The target is a DUF2116 family Zn-ribbon domain-containing protein from Mucilaginibacter.

Target sequence: MIPDDLNNTNEKACLECGQPLGAGRDDRKFCNDICRTAYNNRRRKDNQKEPEADHRDSPNFRKIYEILLSNRELLMMHSLYKDEPYMLRDLLGKGLNLKYFTSQYEMPEVGTFNFCFDYGYHITSTGRVYIEENVQEIFC

Starting antibody Fv, with heavy (HC) and light (LC) chains each numbered sequentially: VH: QVQLVQSGAEVKKPGASVKVSCKASGYFMGSDKIHWVRQAPGQGLEWMGRIDVFFGSTKYAPRLQDRVTMTRDTSTSTVYMELSSLRSEDTAVYYCARLDNTPDDYWGQGTTVTVSS VL: DVVMTQSPLSLPVTLGQPASISCKSSQSLLGSDGKSMLNWFQQRPGQSPRRLIYEATNRSSGVPDRFSGSGSGTDFTLKISRVEAEDVGVYYCMQDYYLPHTFGQGTRLEIK

Backbone model:
Amino acid sequence: MIPDDLNNTNEKACLECGQPLGAGRDDRKFCNDICRTAYNNRRRKDNQKEPEADHRDSPNFRKIYEILLSNRELLMMHSLYKDEPYMLRDLLGKGLNLKYFTSQYEMPEVGTFNFCFDYGYHITSTGRVYIEENVQEIFC
Amino acid sequence: QVQLVQSGAEVKKPGASVKVSCKASGYFMGSDKIHWVRQAPGQGLEWMGRIDVFFGSTKYAPRLQDRVTMTRDTSTSTVYMELSSLRSEDTAVYYCARLDNTPDDYWGQGTTVTVSS
Amino acid sequence: DVVMTQSPLSLPVTLGQPASISCKSSQSLLGSDGKSMLNWFQQRPGQSPRRLIYEATNRSSGVPDRFSGSGSGTDFTLKISRVEAEDVGVYYCMQDYYLPHTFGQGTRLEIK
Repeated sequence: MIPDDLNNTNEKACLECGQPLGAGRDDRKFCNDICRTAYNNRRRKDNQKEPEADHRDSPNFRKIYEILLSNRELLMMHSLYKDEPYMLRDLLGKGLNLKYFTSQYEMPEVGTFNFCFDYGYHITSTGRVYIEENVQEIFC
Repeated sequence: QVQLVQSGAEVKKPGASVKVSCKASGYFMGSDKIHWVRQAPGQGLEWMGRIDVFFGSTKYAPRLQDRVTMTRDTSTSTVYMELSSLRSEDTAVYYCARLDNTPDDYWGQGTTVTVSS
Repeated sequence: DVVMTQSPLSLPVTLGQPASISCKSSQSLLGSDGKSMLNWFQQRPGQSPRRLIYEATNRSSGVPDRFSGSGSGTDFTLKISRVEAEDVGVYYCMQDYYLPHTFGQGTRLEIK
């Protein structure tokens, strides 16, 4: 049992692809049966591969870090050229991962920004993605 | 209703800097962006840049990026535009504006900056 | 930078008659969501600019319905169905799809 409602913004996201699920039931976890099947197959494989007791040393932490860096680079590069929002499907096709982020900000009347370090995104109900930079995310 | 009120007119010499303020009556909304647009006498409009008032992130016109700095102070609902190394061609009226894709836009009254030797 | 080219640059119009202003972009402003990121602004004499149209076709709040925008991609038009005395001023198109945002040269509308 994975606490899937803690992975995301006010909008719940698909546990496999990271797309927002939109307004809907609180128990919805996947956007479609393809994502549900892929998620369950990966979980079954991971559970057979490694007993749960030793996840603290898993190389998955390094993989998650690399996903966050990849997301950050993708967001940064896409923010340099245009000020207009992107379609979510286009960014997902380029490798944006919605499952992992370093922080979230709830902005009144806008919604949630998910940040991968100093670059973040907000996804509208129509699938538009707004990208912003917040340098405060990298000040300690 | 939101109003943007700018600081008063400035007269500067070449090589100086100017800092124009733009204060919102009430509050800045979440991810509001404040744009700066200038207009030289008898000329058209030139976009200078914009600042996100929540995150403080900026985008500048490349022609000005070495000389312009935009900042904000959320506690006073004020944004600032500073233009350094002033030249006579920087003589213009400087406007701040909220230009989101909402149905509304809001403009400051303009700040005249005169650069003369 | 994206070049925005307006025509005409000077537009004398008889009161009550229609007016039409063209704006051409050096690059397509059509986003993947089907919206064109083109704005029209009005600047009355001695005043700050005011947006009339956003996303090529949508009127901003409080803009009379005699103003309409059309076009997509690279070619855009602002129309005033019946020009009134208060419409005197300079009209600018502006694209906000690419950085930097860029304006057209302006079209001065005058009453004959």

All structures and binding outcomes here are computed predictions, not measurements.

## Candidate 1: HC G30Q and F55S

HC G30 only grazes target M107 and P108, while HC F55 sits against target Y105, M107, F113, F115, E132 and N134. Mutating both is expected to reduce affinity sharply, so the starting design remains the current lead. The model cannot place this variant reliably. Stripping an aromatic ring from a largely hydrophobic patch is a plausible cause, though the two mutations are not separated.

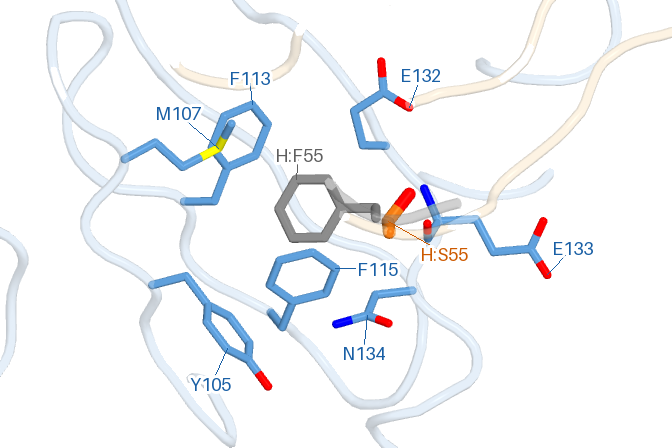
HC F55S overlaid on the earlier pose, with the old side chain gray, the new one orange and target residues, including Y105, F113 and F115, blue. The close-ups each come from a single predicted structure, whose polar contacts are dashed; only those that persist from model to model count as bonds in the text.

## Candidate 2: HC F54Y

HC F54, in CDR-H2, rests on target M107. Tyrosine performs about the same in silico and is not kept. It makes the same contact, suggesting that the extra hydroxyl is tolerated but adds little.

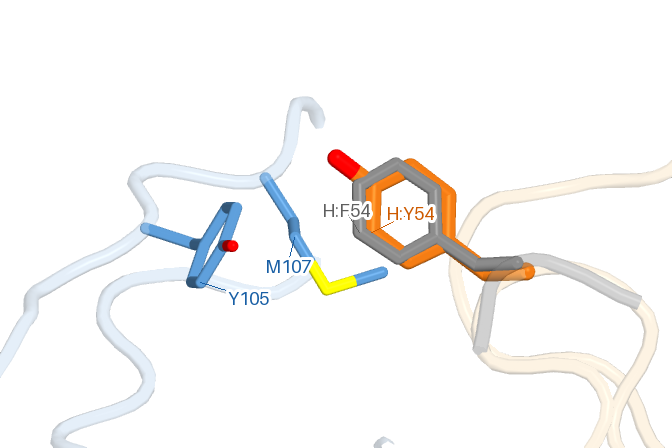
HC F54Y with target Y105 and M107.

## Candidate 3: HC F54Y and LC L99G

The same tyrosine is paired with a mutation at LC L99, a CDR-L3 residue that lies along target Y81, K82 and D83 and shares a backbone hydrogen bond with Y81. This candidate is less likely to bind, by the model, and yields no dependable pose. Since HC F54Y alone is neutral, LC L99G is the likely cause: glycine removes packing surface and may loosen the loop.

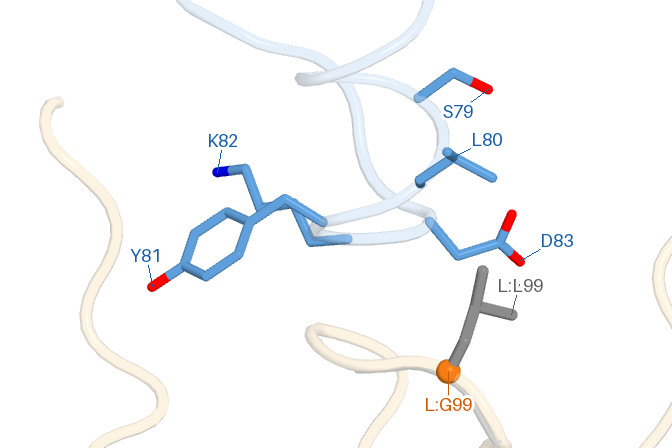
LC L99G with target residues S79 through D83.

## Candidate 4: LC D96Q and Y97D

In CDR-L3, LC D96 brushes target E84, while LC Y97 hydrogen-bonds to target K82 and leans on K82 and E84. The pair is expected to enhance affinity and becomes the current lead.

LC D97 forms a salt bridge with target K82 and a backbone hydrogen bond with D83, while LC Q96 stays peripheral. Elsewhere, LC E55 gains a salt bridge to target R128. Moving a negative charge away from a glutamate and toward a lysine may help, but neither mutation can be credited alone.

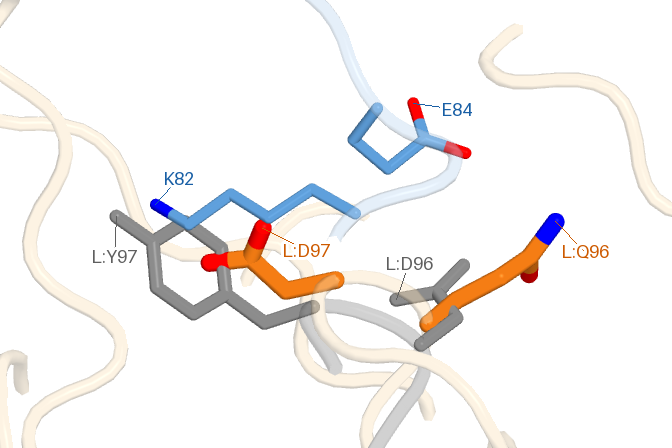
LC Y97D and D96Q with target K82 and E84.

## Candidate 5: HC F54M and S57D

In the current lead, HC F54 contacts target Y105 and M107, and HC S57 hydrogen-bonds to target E132 while touching E133. The double mutant underperforms badly in silico, with no reliable pose. An aspartate beside two target glutamates could be repelled, and losing the ring at HC 54 may add to the cost.

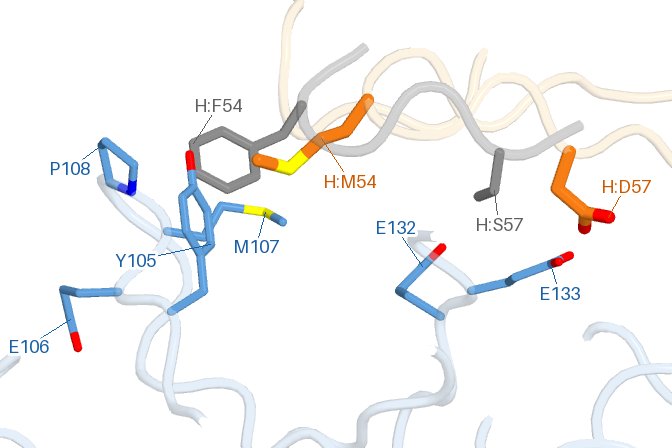
HC F54M and S57D with target Y105, M107, E132 and E133.

## Candidate 6: HC S57Y

Here HC S57, the hydrogen-bond partner of target E132, is mutated alone. The model finds this candidate far less likely to bind and gives it no trustworthy placement. Tyrosine also has a hydroxyl, but on a much larger side chain, so it probably crowds the site or misses the serine's bond.

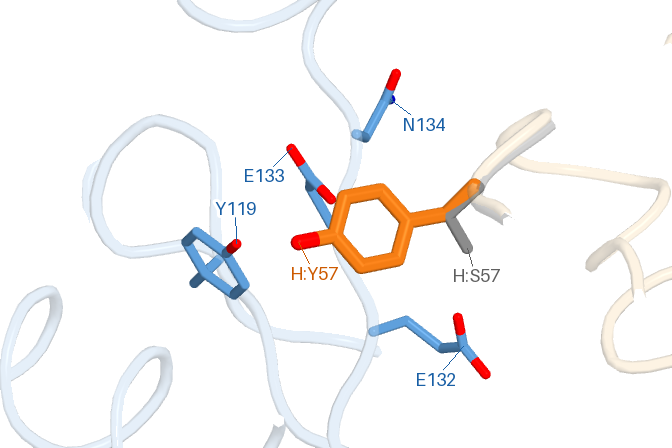
HC S57Y overlaid on the earlier pose, with target Y119, E132, E133 and N134.

## Candidate 7: HC G30I and LC Q96S

Both positions make only glancing contacts, HC G30 with target P108 and V110, and LC Q96 with target E84. The combination is expected to reduce affinity and is dropped. HC I30 does pack against target M107 and P108, but LC E55 loses its bridge to target R128, and LC L99 its packing on target Y81. Those losses may outweigh the local gain.

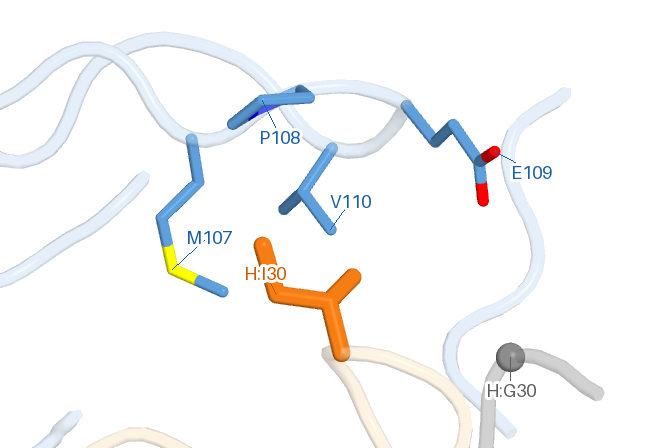
HC G30I with target M107 through V110, the old binder overlaid on the new pose.

## Candidate 8: HC F55A and LC L99E

HC F55 covers the patch around target M107, F113 and F115, and LC L99 lines the target's Y81 to D83 loop. Replacing both is expected to reduce affinity greatly. No credible pose emerges. Each mutation removes a hydrophobic contact residue, and the glutamate could also repel target D83, so either may be responsible.

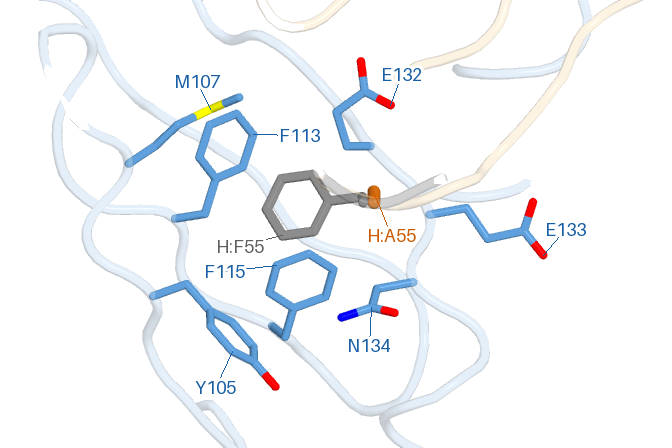
HC F55A overlaid on the earlier pose, with target Y105, M107, F113 and F115.

## Candidate 9: LC G31L

LC G31, in CDR-L1, has no consistent contact with the target. Leucine outperforms it in silico, making this the current lead. LC L31 reaches target M87, and LC M37 now rests on target P85. The benefit probably comes from burying more nonpolar surface along this target loop.

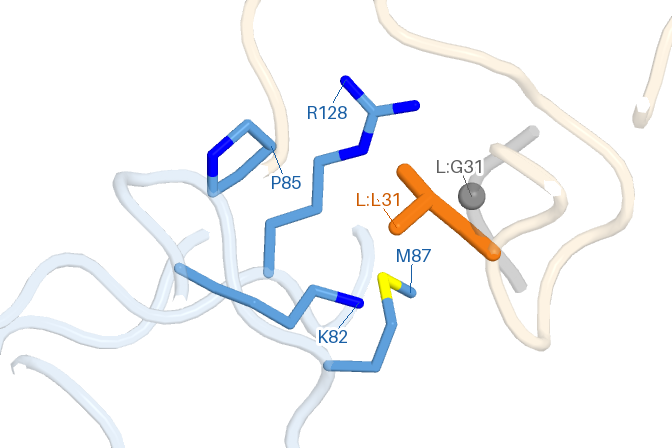
LC G31L with target K82, P85, M87 and R128.

## Candidate 10: HC F28S and LC K35S

HC F28, in CDR-H1, makes no lasting target contact, and LC K35, in CDR-L1, skims target R128. This candidate is more likely to bind, by the model, and both mutations join the current lead.

LC S35 hydrogen-bonds to target R128. HC S28 still has no steady partner, although HC F54 gains contact with target P108. Replacing a positive charge beside an arginine with a hydroxyl is an appealing explanation, but the HC mutation could also contribute.

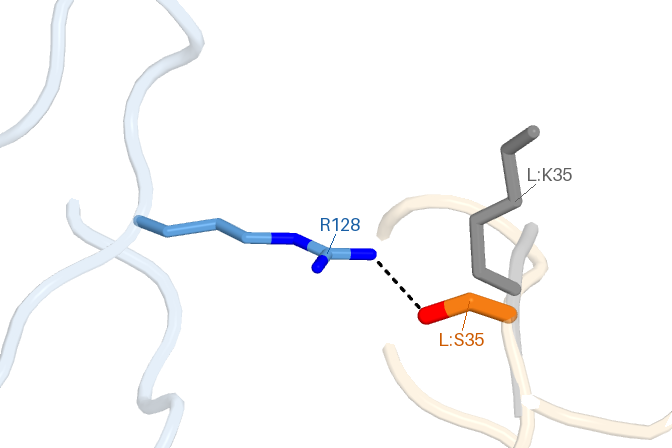
LC K35S with target R128.

## Candidate 11: HC F55L

HC F55 spans target Y105, M107, F113, F115, E132 and N134. Leucine is expected to reduce affinity and is not kept. Of those contacts it retains only E132, and a new one between LC S32 and target M87 does not compensate. Hydrophobicity alone seems insufficient here without the ring's reach and flat face.

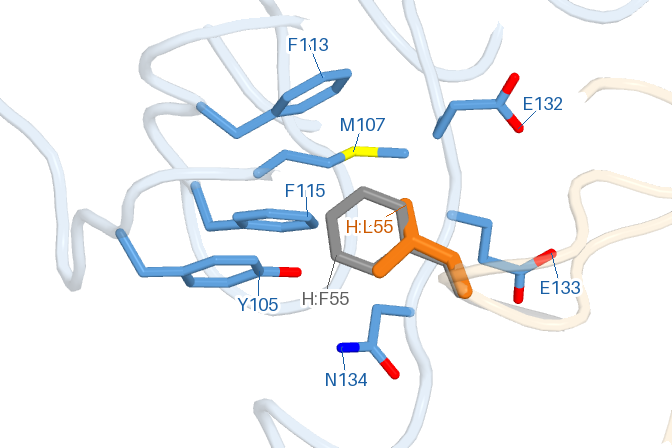
HC F55L with target Y105, M107, F113, F115 and E132.

## Candidate 12: LC E55T

LC E55, in CDR-L2, forms a salt bridge with target R128. The threonine variant underperforms the current lead in silico. LC T55 has no stable target contact, and although LC S32 picks up target M87 and R89, the missing charge pair apparently matters more.

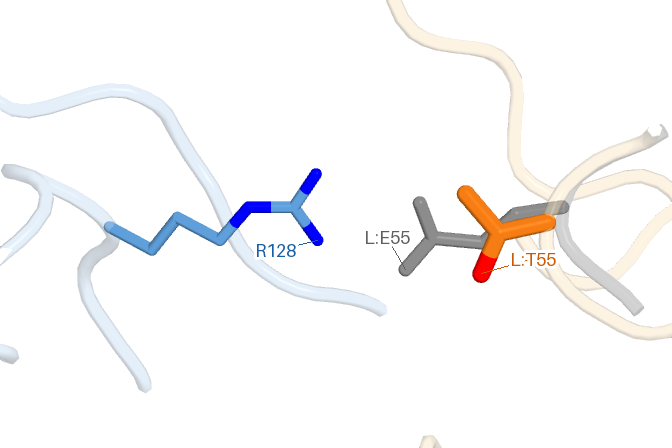
LC E55T with target R128.

## Candidate 13: LC Q96S

LC Q96 sits at the fringe of target D83 and E84. Serine leaves predicted affinity about unchanged, so the current lead stands. It is equally peripheral, while HC R50 loses its bridge to target D83 and HC K59 its hydrogen bond to the target S79 backbone. The contacts do not explain why these losses cost so little. The result points toward HC G30I as the problem in candidate 7, though the backgrounds differ.

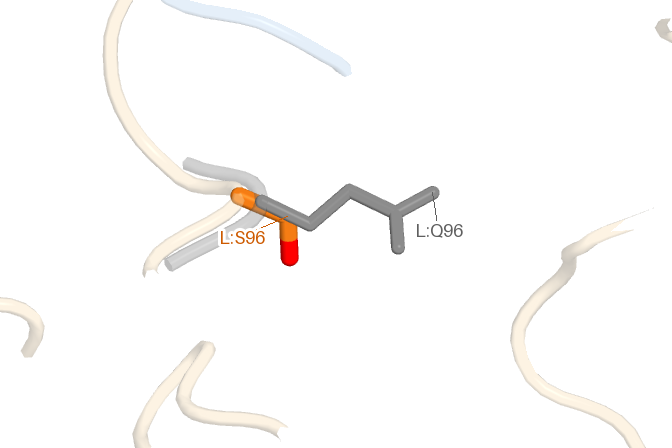
LC Q96S, with no target residue near enough to draw.

## Candidate 14: LC E55N

Asparagine now replaces the LC glutamate that pairs with target R128. By the model, this candidate is much less likely to bind. LC N55 hardly reaches the arginine, and HC K33 stops packing against target E84, though LC S32 gains target M87. Both neutral replacements suggest that the salt bridge matters, but it is unclear why asparagine costs more than threonine.

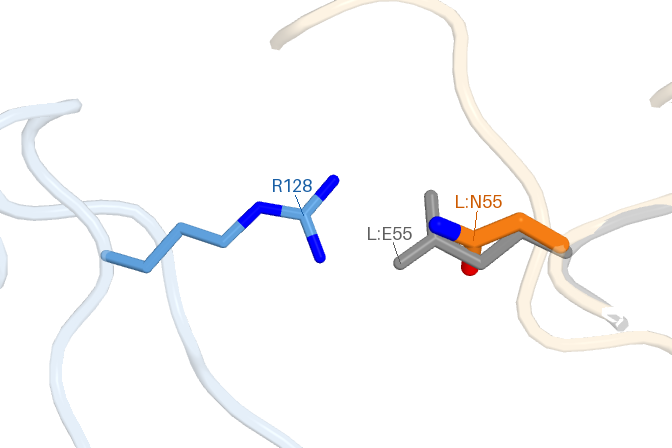
LC E55N with target R128.

## Candidate 15: HC R50Y

HC R50, in CDR-H2, forms salt bridges with target D83 and E132. The mutation is expected to reduce affinity. Tyrosine packs against and hydrogen-bonds to target D83, and LC D97 gains contact with target E84. However, both arginine bridges vanish, HC K33 loses its bridge to target E84, and HC D52 no longer packs against target E132. This acidic region probably needs the positive charge.

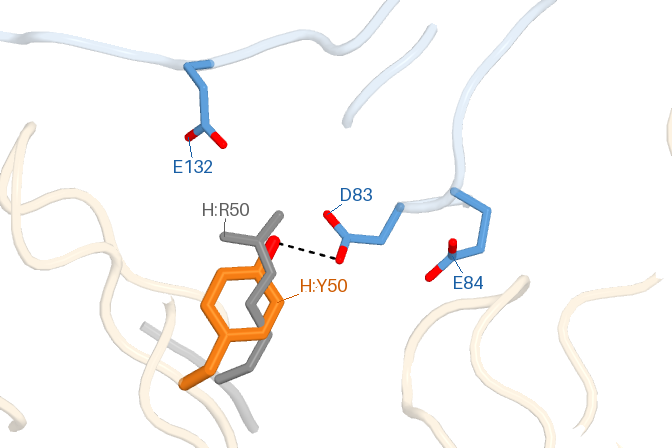
HC R50Y with target D83, E84 and E132.

## Candidate 16: LC Y98L

LC Y98, in CDR-L3, lies against target K82. Leucine roughly ties with the current lead in silico and is not adopted. It only brushes target Y81 and K82, while HC K59 gains a hydrogen bond to the K82 backbone. Either the ring contributes little or the new bond offsets its loss.

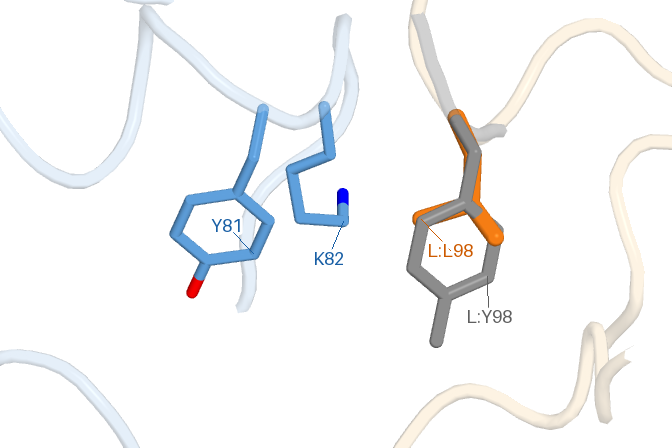
LC Y98L with target Y81 and K82.

## Candidate 17: HC D52Q and LC D97Y

HC D52 presses against the like-charged target E132, while LC D97 has a salt bridge to target K82 and a backbone bond to D83. The model rates this candidate about as likely to bind as the current lead, which stays.

HC Q52 contacts target M107 and E132 without the charge conflict. LC Y97 packs against and hydrogen-bonds to target K82, keeping the backbone bond, and LC L31 gains target P85. Relieved repulsion may balance the lost salt bridge, or both mutations may be nearly neutral.

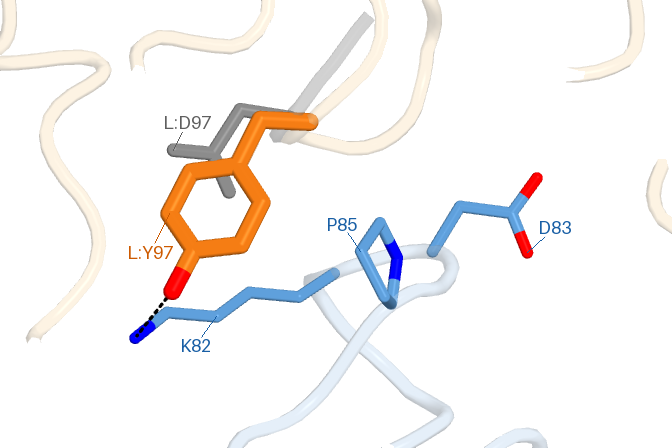
LC D97Y with target K82, D83 and P85.

## The final design and what the predictions favor

Candidate 10 is the best overall and far outperforms the start in silico. It carries HC F28S and LC G31L, K35S, D96Q and Y97D.

Final sequence: VH: QVQLVQSGAEVKKPGASVKVSCKASGYSMGSDKIHWVRQAPGQGLEWMGRIDVFFGSTKYAPRLQDRVTMTRDTSTSTVYMELSSLRSEDTAVYYCARLDNTPDDYWGQGTTVTVSS VL: DVVMTQSPLSLPVTLGQPASISCKSSQSLLLSDGSSMLNWFQQRPGQSPRRLIYEATNRSSGVPDRFSGSGSGTDFTLKISRVEAEDVGVYYCMQQDYLPHTFGQGTRLEIK

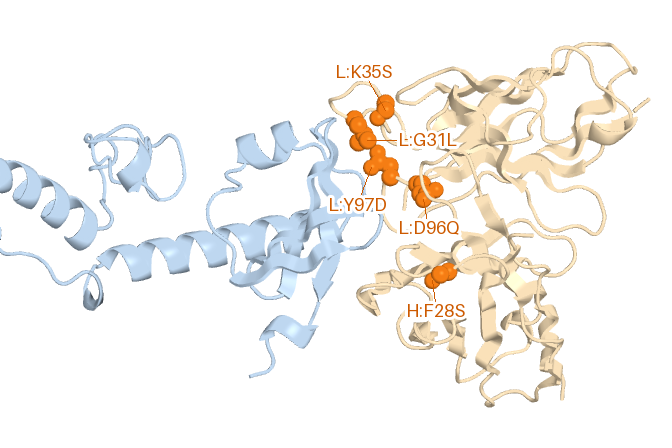
The final complex, with the target pale blue, the binder pale orange and side chains that differ from the start as orange spheres.

On the HC, the predictions favor phenylalanine at 55 against the target's Y105, M107, F113 and F115 patch, a small hydrogen-bonding serine at 57, and positive charge at 50, alongside HC K33, facing target D83, E84 and E132. On the LC, they favor leucine at 31 against target M87 and at 99 against the Y81 loop. Target R128 is best met by LC E55, with LC D33 and S35 nearby.

There is more latitude at HC 54, which accepts tyrosine, and at LC 96 and 98. LC 97 can engage target K82 with either aspartate or tyrosine. The predictions argue against shrinking HC 55 or LC 99, neutralizing HC 50 or LC 55, and adding bulk at HC 57. On the weaker evidence of paired mutations, they also disfavor an acid at HC 57 and larger side chains at HC 30.